The target was CmtR, the Cd(II)/Pb(II)-sensing metalloregulatory transcriptional regulator from Arthrobacter.

Target sequence: MLTNERYLDVMNRLGRAMADPTRSRLLMTLLDHPAYPADLARELELTRSNVSNHLACLRDCGIVIARSEGRQTRYQIADPHLAKVLTSLVEVSLAVNEGAPCLDAGCSLPGCQDAVVTA

Starting minibinder sequence: GEVERLKRRVRRAAEELQRKLLEKFDRNGGEMSDRDITYMLLAGYTYYSAPYVDSEAELRRRIRILERAIAAQ

Co-folded model of the target and the binder:
């Protein structure tokens, strides 16, 4: 019982920390590679202060760690096992979407719709 | 409206998944596999992220993910 309550509390805390759309976008990038806040801000089209605030939250929750590299700070997922679990979470989501076609009529991306000329 | 109803369905499904995983945890003598941990994290994430989702299509997708996870337990 105590083990279950502790485990549940930890998992809910992690879920809550990752629930913010900006934090989840940051985490997806960090799953790919370690990154600097300036690069994350540029890649995700966010302000540097917004990125820094969200990274601080993720660090305080134990999800990411910060490594000082001279005048820059490099962030990465805190632990390889956590990275494996987060990757598995993404794969569960992709498995549900694997067969879903892009049916958004407003989508203009190349290859999103198979444009077959029949008339 | 419909978006608010779907948000409630997401949260209820996330709670159900969590409950099934805890029952499984108790039956397995306090052991959770990496797959079980992944589903527990899915439950927490979908529960707390639901308020940020305004798309009916995305909410329905998340409900499908959760329902498949529940059935797999």
């Amino acid at each position: 019982m105590l083990t279950n309550e502790r485990y549940l509390d930890v998992m809910n805390r992690l879920g809550r920390a990752m629930a913010d759309p900006t934090r989840s976008r940051l985490l997806m990038t960090l799953l790919d590679h370690p990154a600097y806040p300036a690069d994350l801000a540029r890649e995700l089209e966010l302000t540097r202060s917004n990125v820094s605030n969200h990274l601080a939250c993720l660090r305080d929750c134990g999800i990411v760690i910060a490594r000082s590299e001279g005048r820059q700070t490099r962030y990465q997922i805190a632990d390889p096992h956590l990275a494996k679990v987060l990757t598995s979470l993404v794969e569960v989501s992709l498995a549900v979407n694997e067969g879903a076609p892009c049916l958004d009529a407003g989508c203009s991306l190349p290859g999103c719709q198979d444009a077959v000329v029949t008339a | 409206g419909e978006v608010e109803r779907l948000k409630r369905r997401v949260r209820r499904a996330a709670e159900e998944l969590q409950r099934k995983l805890l029952e499984k945890f108790d039956r397995n003598g306090g052991e959770m596999s990496d797959r079980d941990i992944t589903y527990m994290l899915l439950a927490g994430y979908t529960y707390y992220s639901a308020p940020y989702v305004d798309s009916e299509a995305e909410l329905r997708r998340r409900i499908r993910i959760l329902e498949r996870a529940i059935a797999a337990q």

All structures and changes in binding described here came from computation, and none was measured.

In the first step, E15P was expected to leave binding as it was. Neither glutamate nor proline at this position in the binder's first helix kept hold of the target, although binder Leu22 picked up a contact with target Asn4. Proline often disrupts helices but had no evident cost here. The starting design remained the incumbent.

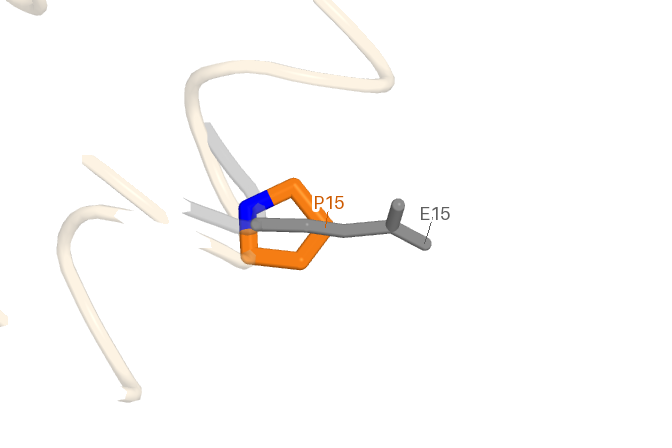
E15P, with no target residue near enough to draw; close-ups show old side chains in gray, new ones in orange and target residues in blue. Dashes in these pictures mark polar contacts in a single prediction; only those that persist from model to model count as bonds in the text.

Y39M likely made the binder neither tighter nor looser than the incumbent. Tyr39, in the binder's second helix, only grazed target Val92, and methionine did the same. So marginal a contact apparently did not need an aromatic ring, and the tyrosine stayed.

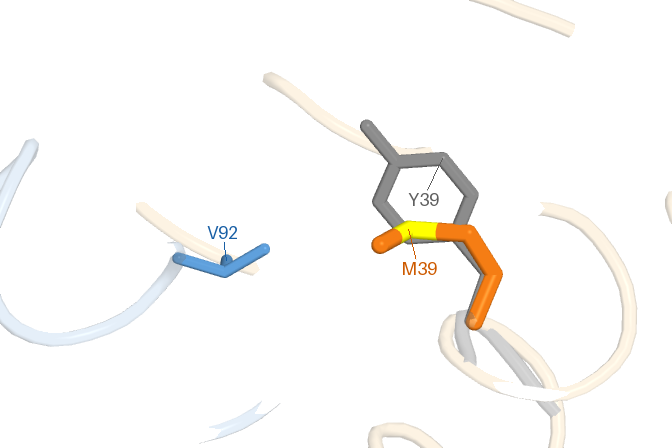
Y39M beside target Val92, with the old binder overlaid on the new pose.

The M32K variant's affinity was estimated to be higher than the incumbent's. Both residues lay against target Tyr7 from the loop between the binder's first two helices. Nearby, binder Phe25 shifted from target Asn4 to Tyr7, while binder Leu22 gained a contact with Asn4. Lysine can rest its carbon chain on a ring while keeping its charge in water, which may have suited this spot. M32K was carried forward.

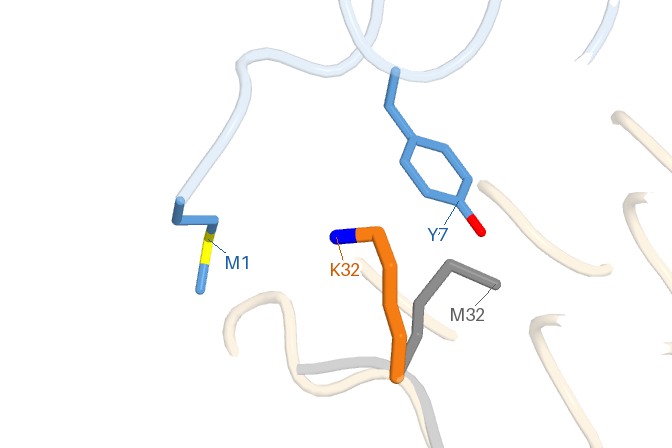
M32K with target Met1 and Tyr7, the old binder overlaid on the new pose.

Scoring of L41V, Y45W and I65Q together placed them far below the incumbent in predicted binding. In the binder's second helix, Leu41 had rested on target Met11 and Leu14, and Tyr45 on Met18 and Ala19; in the third, Ile65 had met target Ser93 and Val96. The variant could not be placed reliably on the target. Shortening one side chain, enlarging another and making a third polar could each have spoiled the fit, and all were dropped.

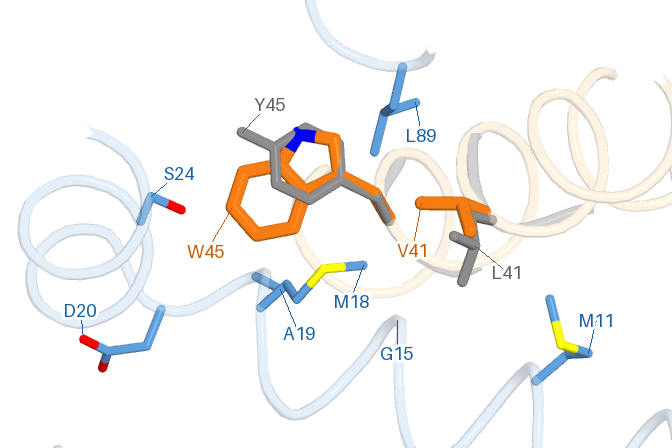
L41V and Y45W overlaid on the earlier pose, near target Met11, Met18, Ala19 and Leu89.

D34E with R61K was expected to weaken binding. Binder Asp34, at the start of the second helix, had hydrogen-bonded to target His81, whereas the longer glutamate formed a salt bridge with Lys84. In the binder's third helix, Arg61 had hydrogen-bonded to the backbone of target Ser93, while lysine simply lay against Asn97. Both charges were conserved, so altered reach or hydrogen-bond geometry may have mattered. Neither mutation was kept.

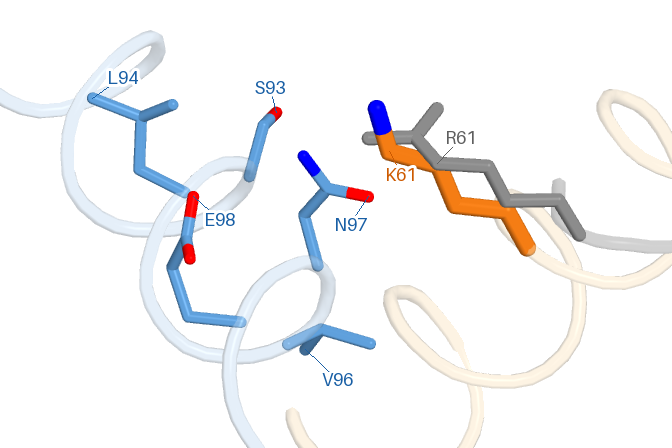
R61K near target Ser93, Val96 and Asn97.

R61S and I65V together likely made the binder looser than the incumbent. Serine lost the arginine's hydrogen bond to the target Ser93 backbone and only brushed Val96 and Asn97. Valine kept the isoleucine's contacts with target Ser93 and Val96. Two shorter side chains may have covered this patch less well, but their effects could not be separated, and the pair was set aside.

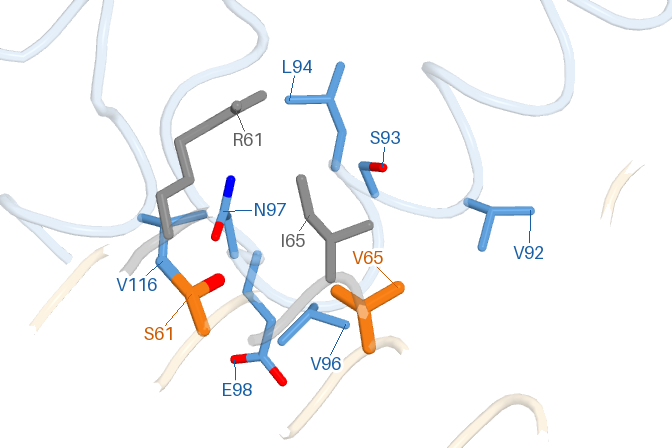
R61S and I65V facing target Ser93, Val96 and Asn97.

The affinity of the variant carrying G44A and Y45F was estimated to exceed the incumbent's. In the binder's second helix, Gly44 had skimmed target Asn12 and Gly15, and alanine added a light touch on Met11. Phenylalanine sat against target Met18 and Ala19 just as tyrosine had. Alanine generally steadies a helix better than glycine, and losing a hydroxyl may have suited the nonpolar patch. Either could explain the gain, and both entered the incumbent.

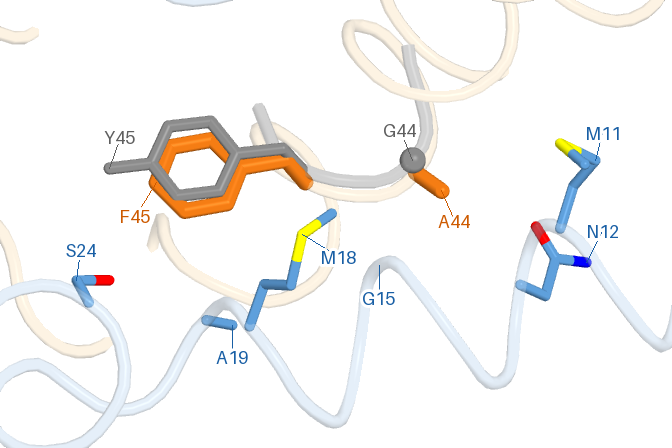
G44A and Y45F with target Met11, Asn12, Gly15, Met18 and Ala19.

Scoring of F25D with Y48Q put predicted binding far below the incumbent's. Phe25, in the binder's first helix, had leaned on target Tyr7, and Tyr48, in the second, had lain along target Asn12 and Arg16. No dependable model of the new complex emerged. Replacing both broad rings with smaller polar groups probably removed too much contact surface, though neither mutation was tested alone. Both rings were retained.

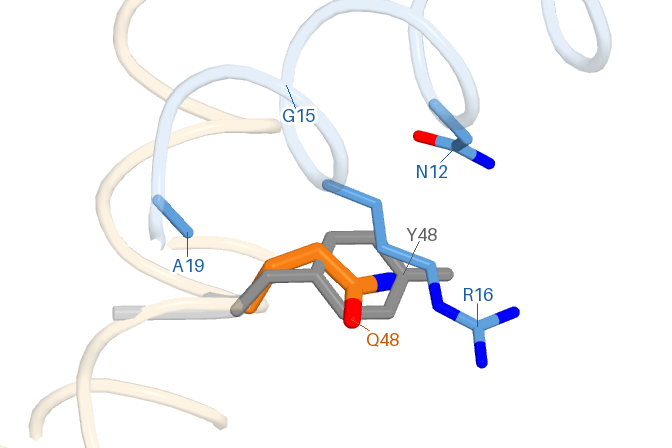
Y48Q overlaid on the earlier pose, with target Asn12, Gly15, Arg16 and Ala19.

L41D was expected to weaken binding severely. Binder Leu41 had nestled against target Met11 and Leu14, and with aspartate the binder had no trustworthy placement. A carboxylate among these hydrophobic side chains would give up its water without finding a partner, which probably explained the loss. Because this mutation came alone, it gave direct evidence that the position mattered. The leucine stayed.

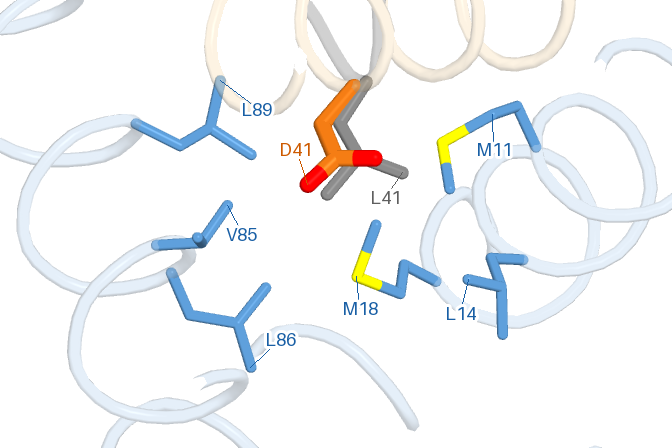
L41D overlaid on the earlier pose, among target Met11, Leu14, Met18, Val85, Leu86 and Leu89.

K7R likely left the binder about as tight as the incumbent. This position, early in the binder's first helix, made no lasting contact with the target as lysine or arginine, and the charge was unchanged. Binder Tyr39 lost its contact with target Val92 at no apparent cost. The mutation was not adopted.

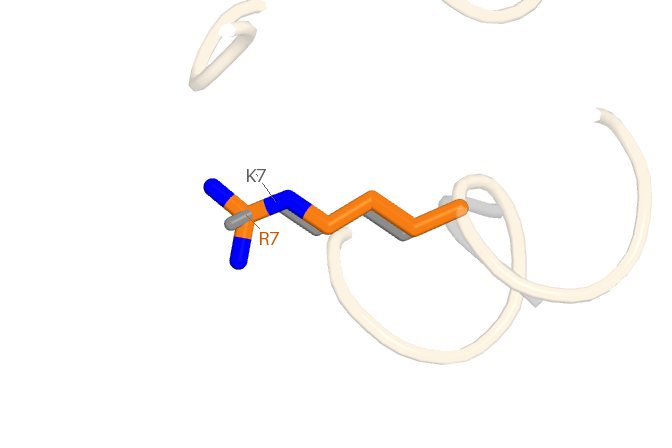
K7R, with no target residue within drawing range.

The variant combining K32M, I37A and F45Y had an estimated affinity far lower than the incumbent's. The restored binder Met32 still met target Tyr7, and the restored Tyr45 still met Met18 and Ala19. Ile37, in the binder's second helix, had pressed against target Val85, but alanine only grazed Val85, Tyr7 and Met11. Binder Asp34 and Met40 also lost contacts with target His81 and Leu8, respectively, while binder Leu22 gained Leu8 and Phe25 gained Asn4. A gap at position 37 was a plausible cause, but the two reversions could have contributed. The incumbent stood.

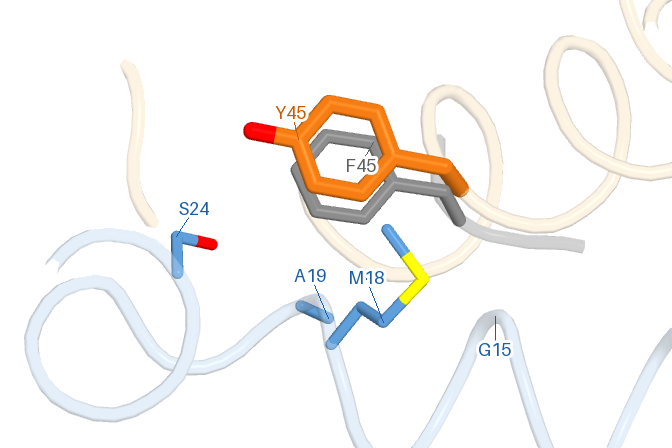
F45Y beside target Gly15, Met18, Ala19 and Ser24.

Scoring of F25A, D34N and A44G as a set placed predicted binding well below the incumbent's, a large loss. The set removed the binder's ring against target Tyr7, the charge that had formed a salt bridge with Lys84 beside a hydrogen bond to His81, and the methyl near Met11, Asn12 and Gly15. The resulting complex was too uncertain to read new contacts from. This was another severe drop involving Phe25, again alongside other changes, and the set was discarded.

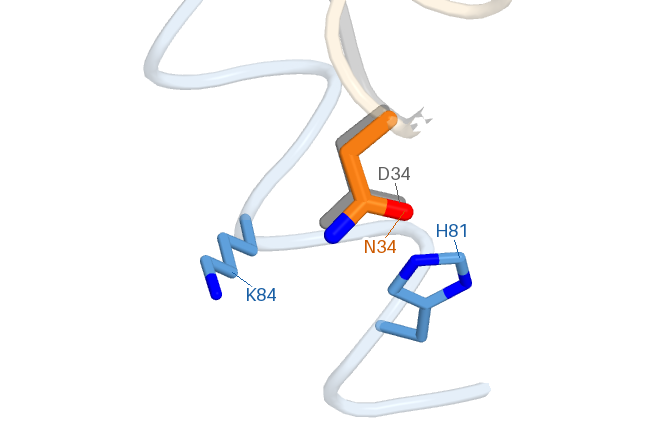
D34N overlaid on the earlier pose, next to target His81 and Lys84.

D26L with R61N was expected to weaken binding. Asp26, in the binder's first helix, had hydrogen-bonded to target Asn4, which leucine could only brush. Binder Arg61 had bonded to the target Ser93 backbone and lain against Val96, whereas asparagine scarcely reached Val96. Binder Tyr39 also came away from target Val92. Losing polar contacts at both ends of the interface may have added up, and neither mutation was kept.

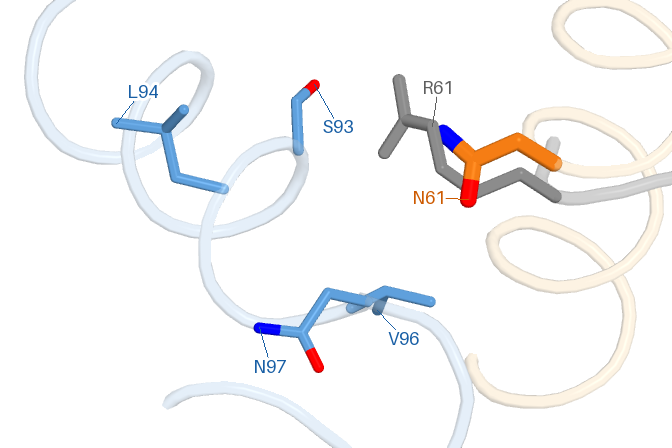
R61N near target Ser93, Leu94, Val96 and Asn97.

E15P, R35E and T46Y together likely made the binder tighter than the incumbent. Binder positions 15 and 35 had no persistent target contact before or after. In the second helix, Thr46 had none either, but the longer tyrosine hydrogen-bonded to target Ser93. Binder Asp34 lost its packing with target His81, and binder Arg68 lost that with Val96. The new hydrogen bond was the most visible explanation, and E15P alone had earlier been neutral, but an effect of the charge reversal at position 35 could not be excluded. All three were carried forward.

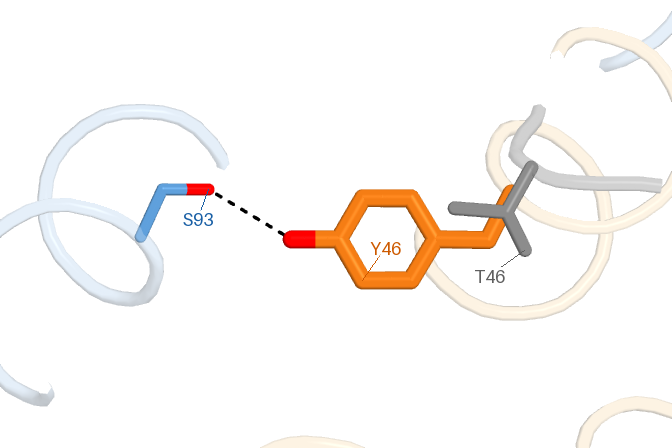
T46Y and target Ser93.

The L22I variant's affinity was estimated to be close to the incumbent's. Leu22, in the binder's first helix, had rested on target Asn4, and isoleucine reached both Asn4 and Leu8. Either hydrophobic shape seemed adequate, and the extra contact brought no predicted benefit. Leucine remained.

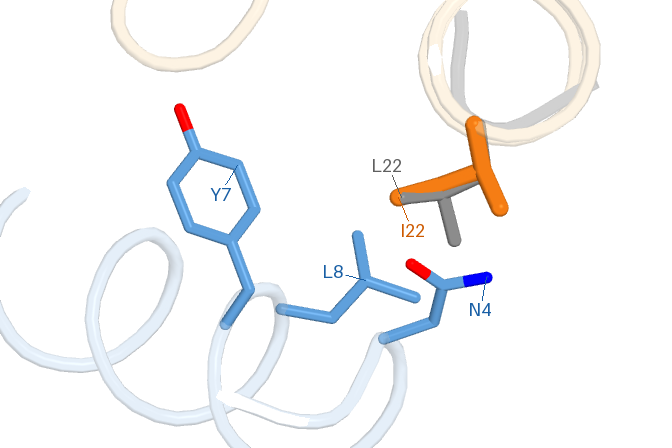
L22I with target Asn4, Tyr7 and Leu8.

Scoring of L22A with Y39H ranked the pair below the incumbent for predicted binding. Binder Ala22 still touched target Asn4 and added a backbone hydrogen bond to it. Binder Tyr39 had been seated against target Val92, which histidine only skimmed. Since isoleucine at 22 and methionine at 39 had each been tolerated, a loss of hydrophobic bulk at one or both sites was a reasonable inference. The pair was dropped.

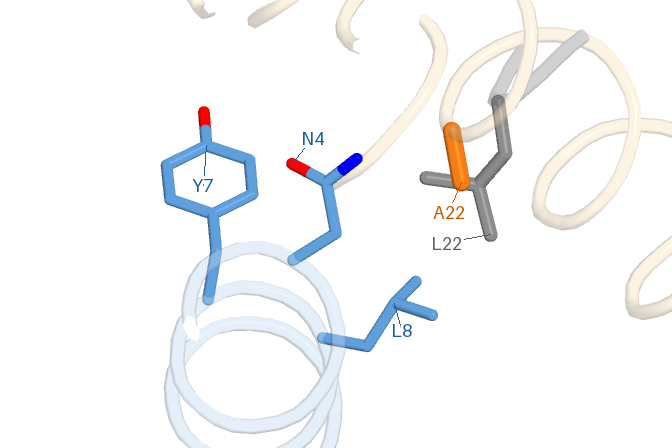
L22A with target Asn4, Tyr7 and Leu8.

A44Y was expected to weaken binding greatly. Binder Ala44 had sat against target Asn12, and tyrosine spread across Leu8, Met11 and Asn12. Although binder Tyr48 gained a hydrogen bond to target Asn12, binder Gln18 lost both its own bond to Asn12 and its contact with Leu8, and binder Tyr52 left target Asp20. The ring probably crowded a space suited to a small residue and displaced its neighbours. Alanine was retained.

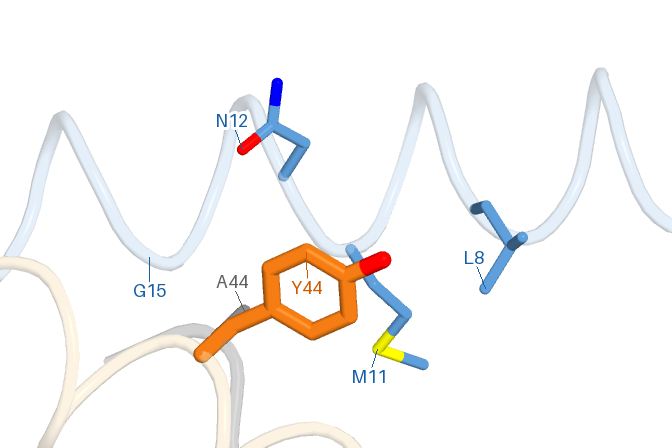
A44Y with target Leu8, Met11, Asn12 and Gly15.

L42P, R61Q and R68H together likely made the binder much looser than the incumbent. Proline kept binder Leu42's contact with target Leu89. Binder Gln61 still met target Val96 but lacked the arginine's hydrogen bond to Asn97, and binder His68 lost a faint touch on Val96. Along the binder's second helix, Asp34, Ile37 and Thr38 lost their respective contacts with target Lys84, Val85 and Ser88. That pattern suggested that proline had distorted the helix, though it was not tested alone. None was adopted.

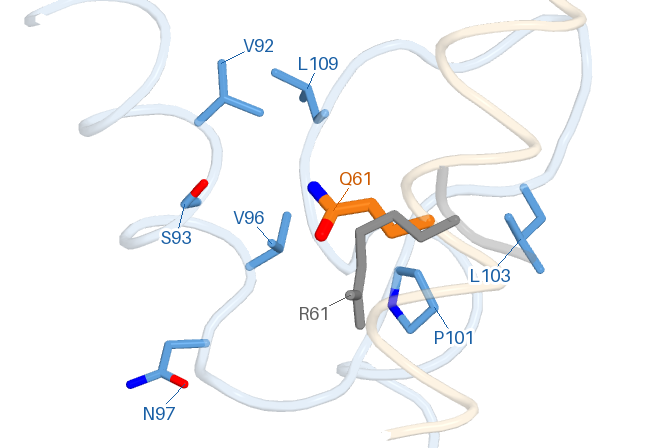
R61Q near target Val92, Ser93, Val96 and Asn97.

The R61W variant's affinity was estimated to be about equal to the incumbent's. Binder Arg61 had touched target Val96 and hydrogen-bonded to Asn97, while tryptophan made no stable contact. Those interactions therefore looked dispensable in this design, which cautioned against blaming position 61 for the earlier losses, all of which involved other mutations. The incumbent was unchanged.

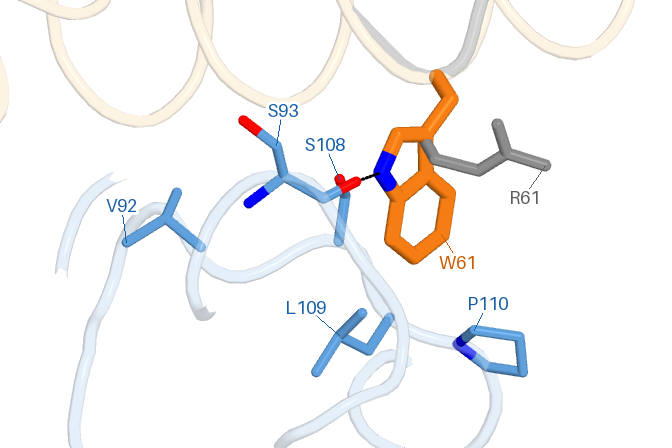
R61W near target Val92, Ser93 and Leu109, with the old binder overlaid on the new pose.

The best design overall carried E15P, M32K, R35E, G44A, Y45F and T46Y. It was predicted to bind far better than the start, with a confidently modelled interface.

Final sequence: GEVERLKRRVRRAAPELQRKLLEKFDRNGGEKSDEDITYMLLAAFYYYSAPYVDSEAELRRRIRILERAIAAQ

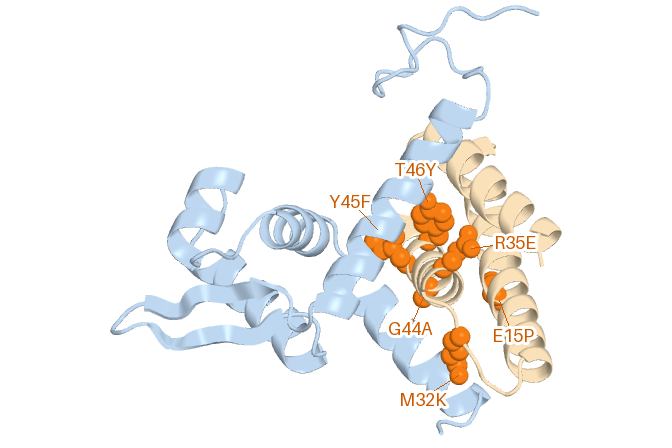
The final complex, with the target in pale blue, the binder in pale orange and side chains that differ from the start as orange spheres.

The predictions favored a hydrophobic face on the binder's second helix. Leu41 was central, contacting target Met11, Leu14, Met18 and Leu89. Around it, binder Ile37 met target Val85, Thr38 and Leu42 met Leu89, Met40 met Tyr7 and Met11, and Phe45 covered Met18 and Ala19. Position 44 was best kept small, with alanine against target Asn12. Binder Tyr48 and Tyr52 extended the face along the target from Asn12 to Pro21.

At the edges, the favored design held target Tyr7 with binder Phe25 and Lys32, the latter being the only mutation predicted to help on its own. Its polar links joined binder Gln18 to target Asn12, Asp34 to Lys84 and Tyr46 to Ser93, though none was isolated as essential. Binder Ile65 rested on target Val96. Positions 22 and 39 accepted other sizeable hydrophobic residues, and 7, 15 and 61 tolerated the single substitutions tried.

The predictions argued most directly against a negative charge at binder position 41 and a bulky ring at 44. With less certainty, because the mutations came in groups, they also disfavored proline within the second helix, shrinking Ile37, and removing the rings at 25 and 48.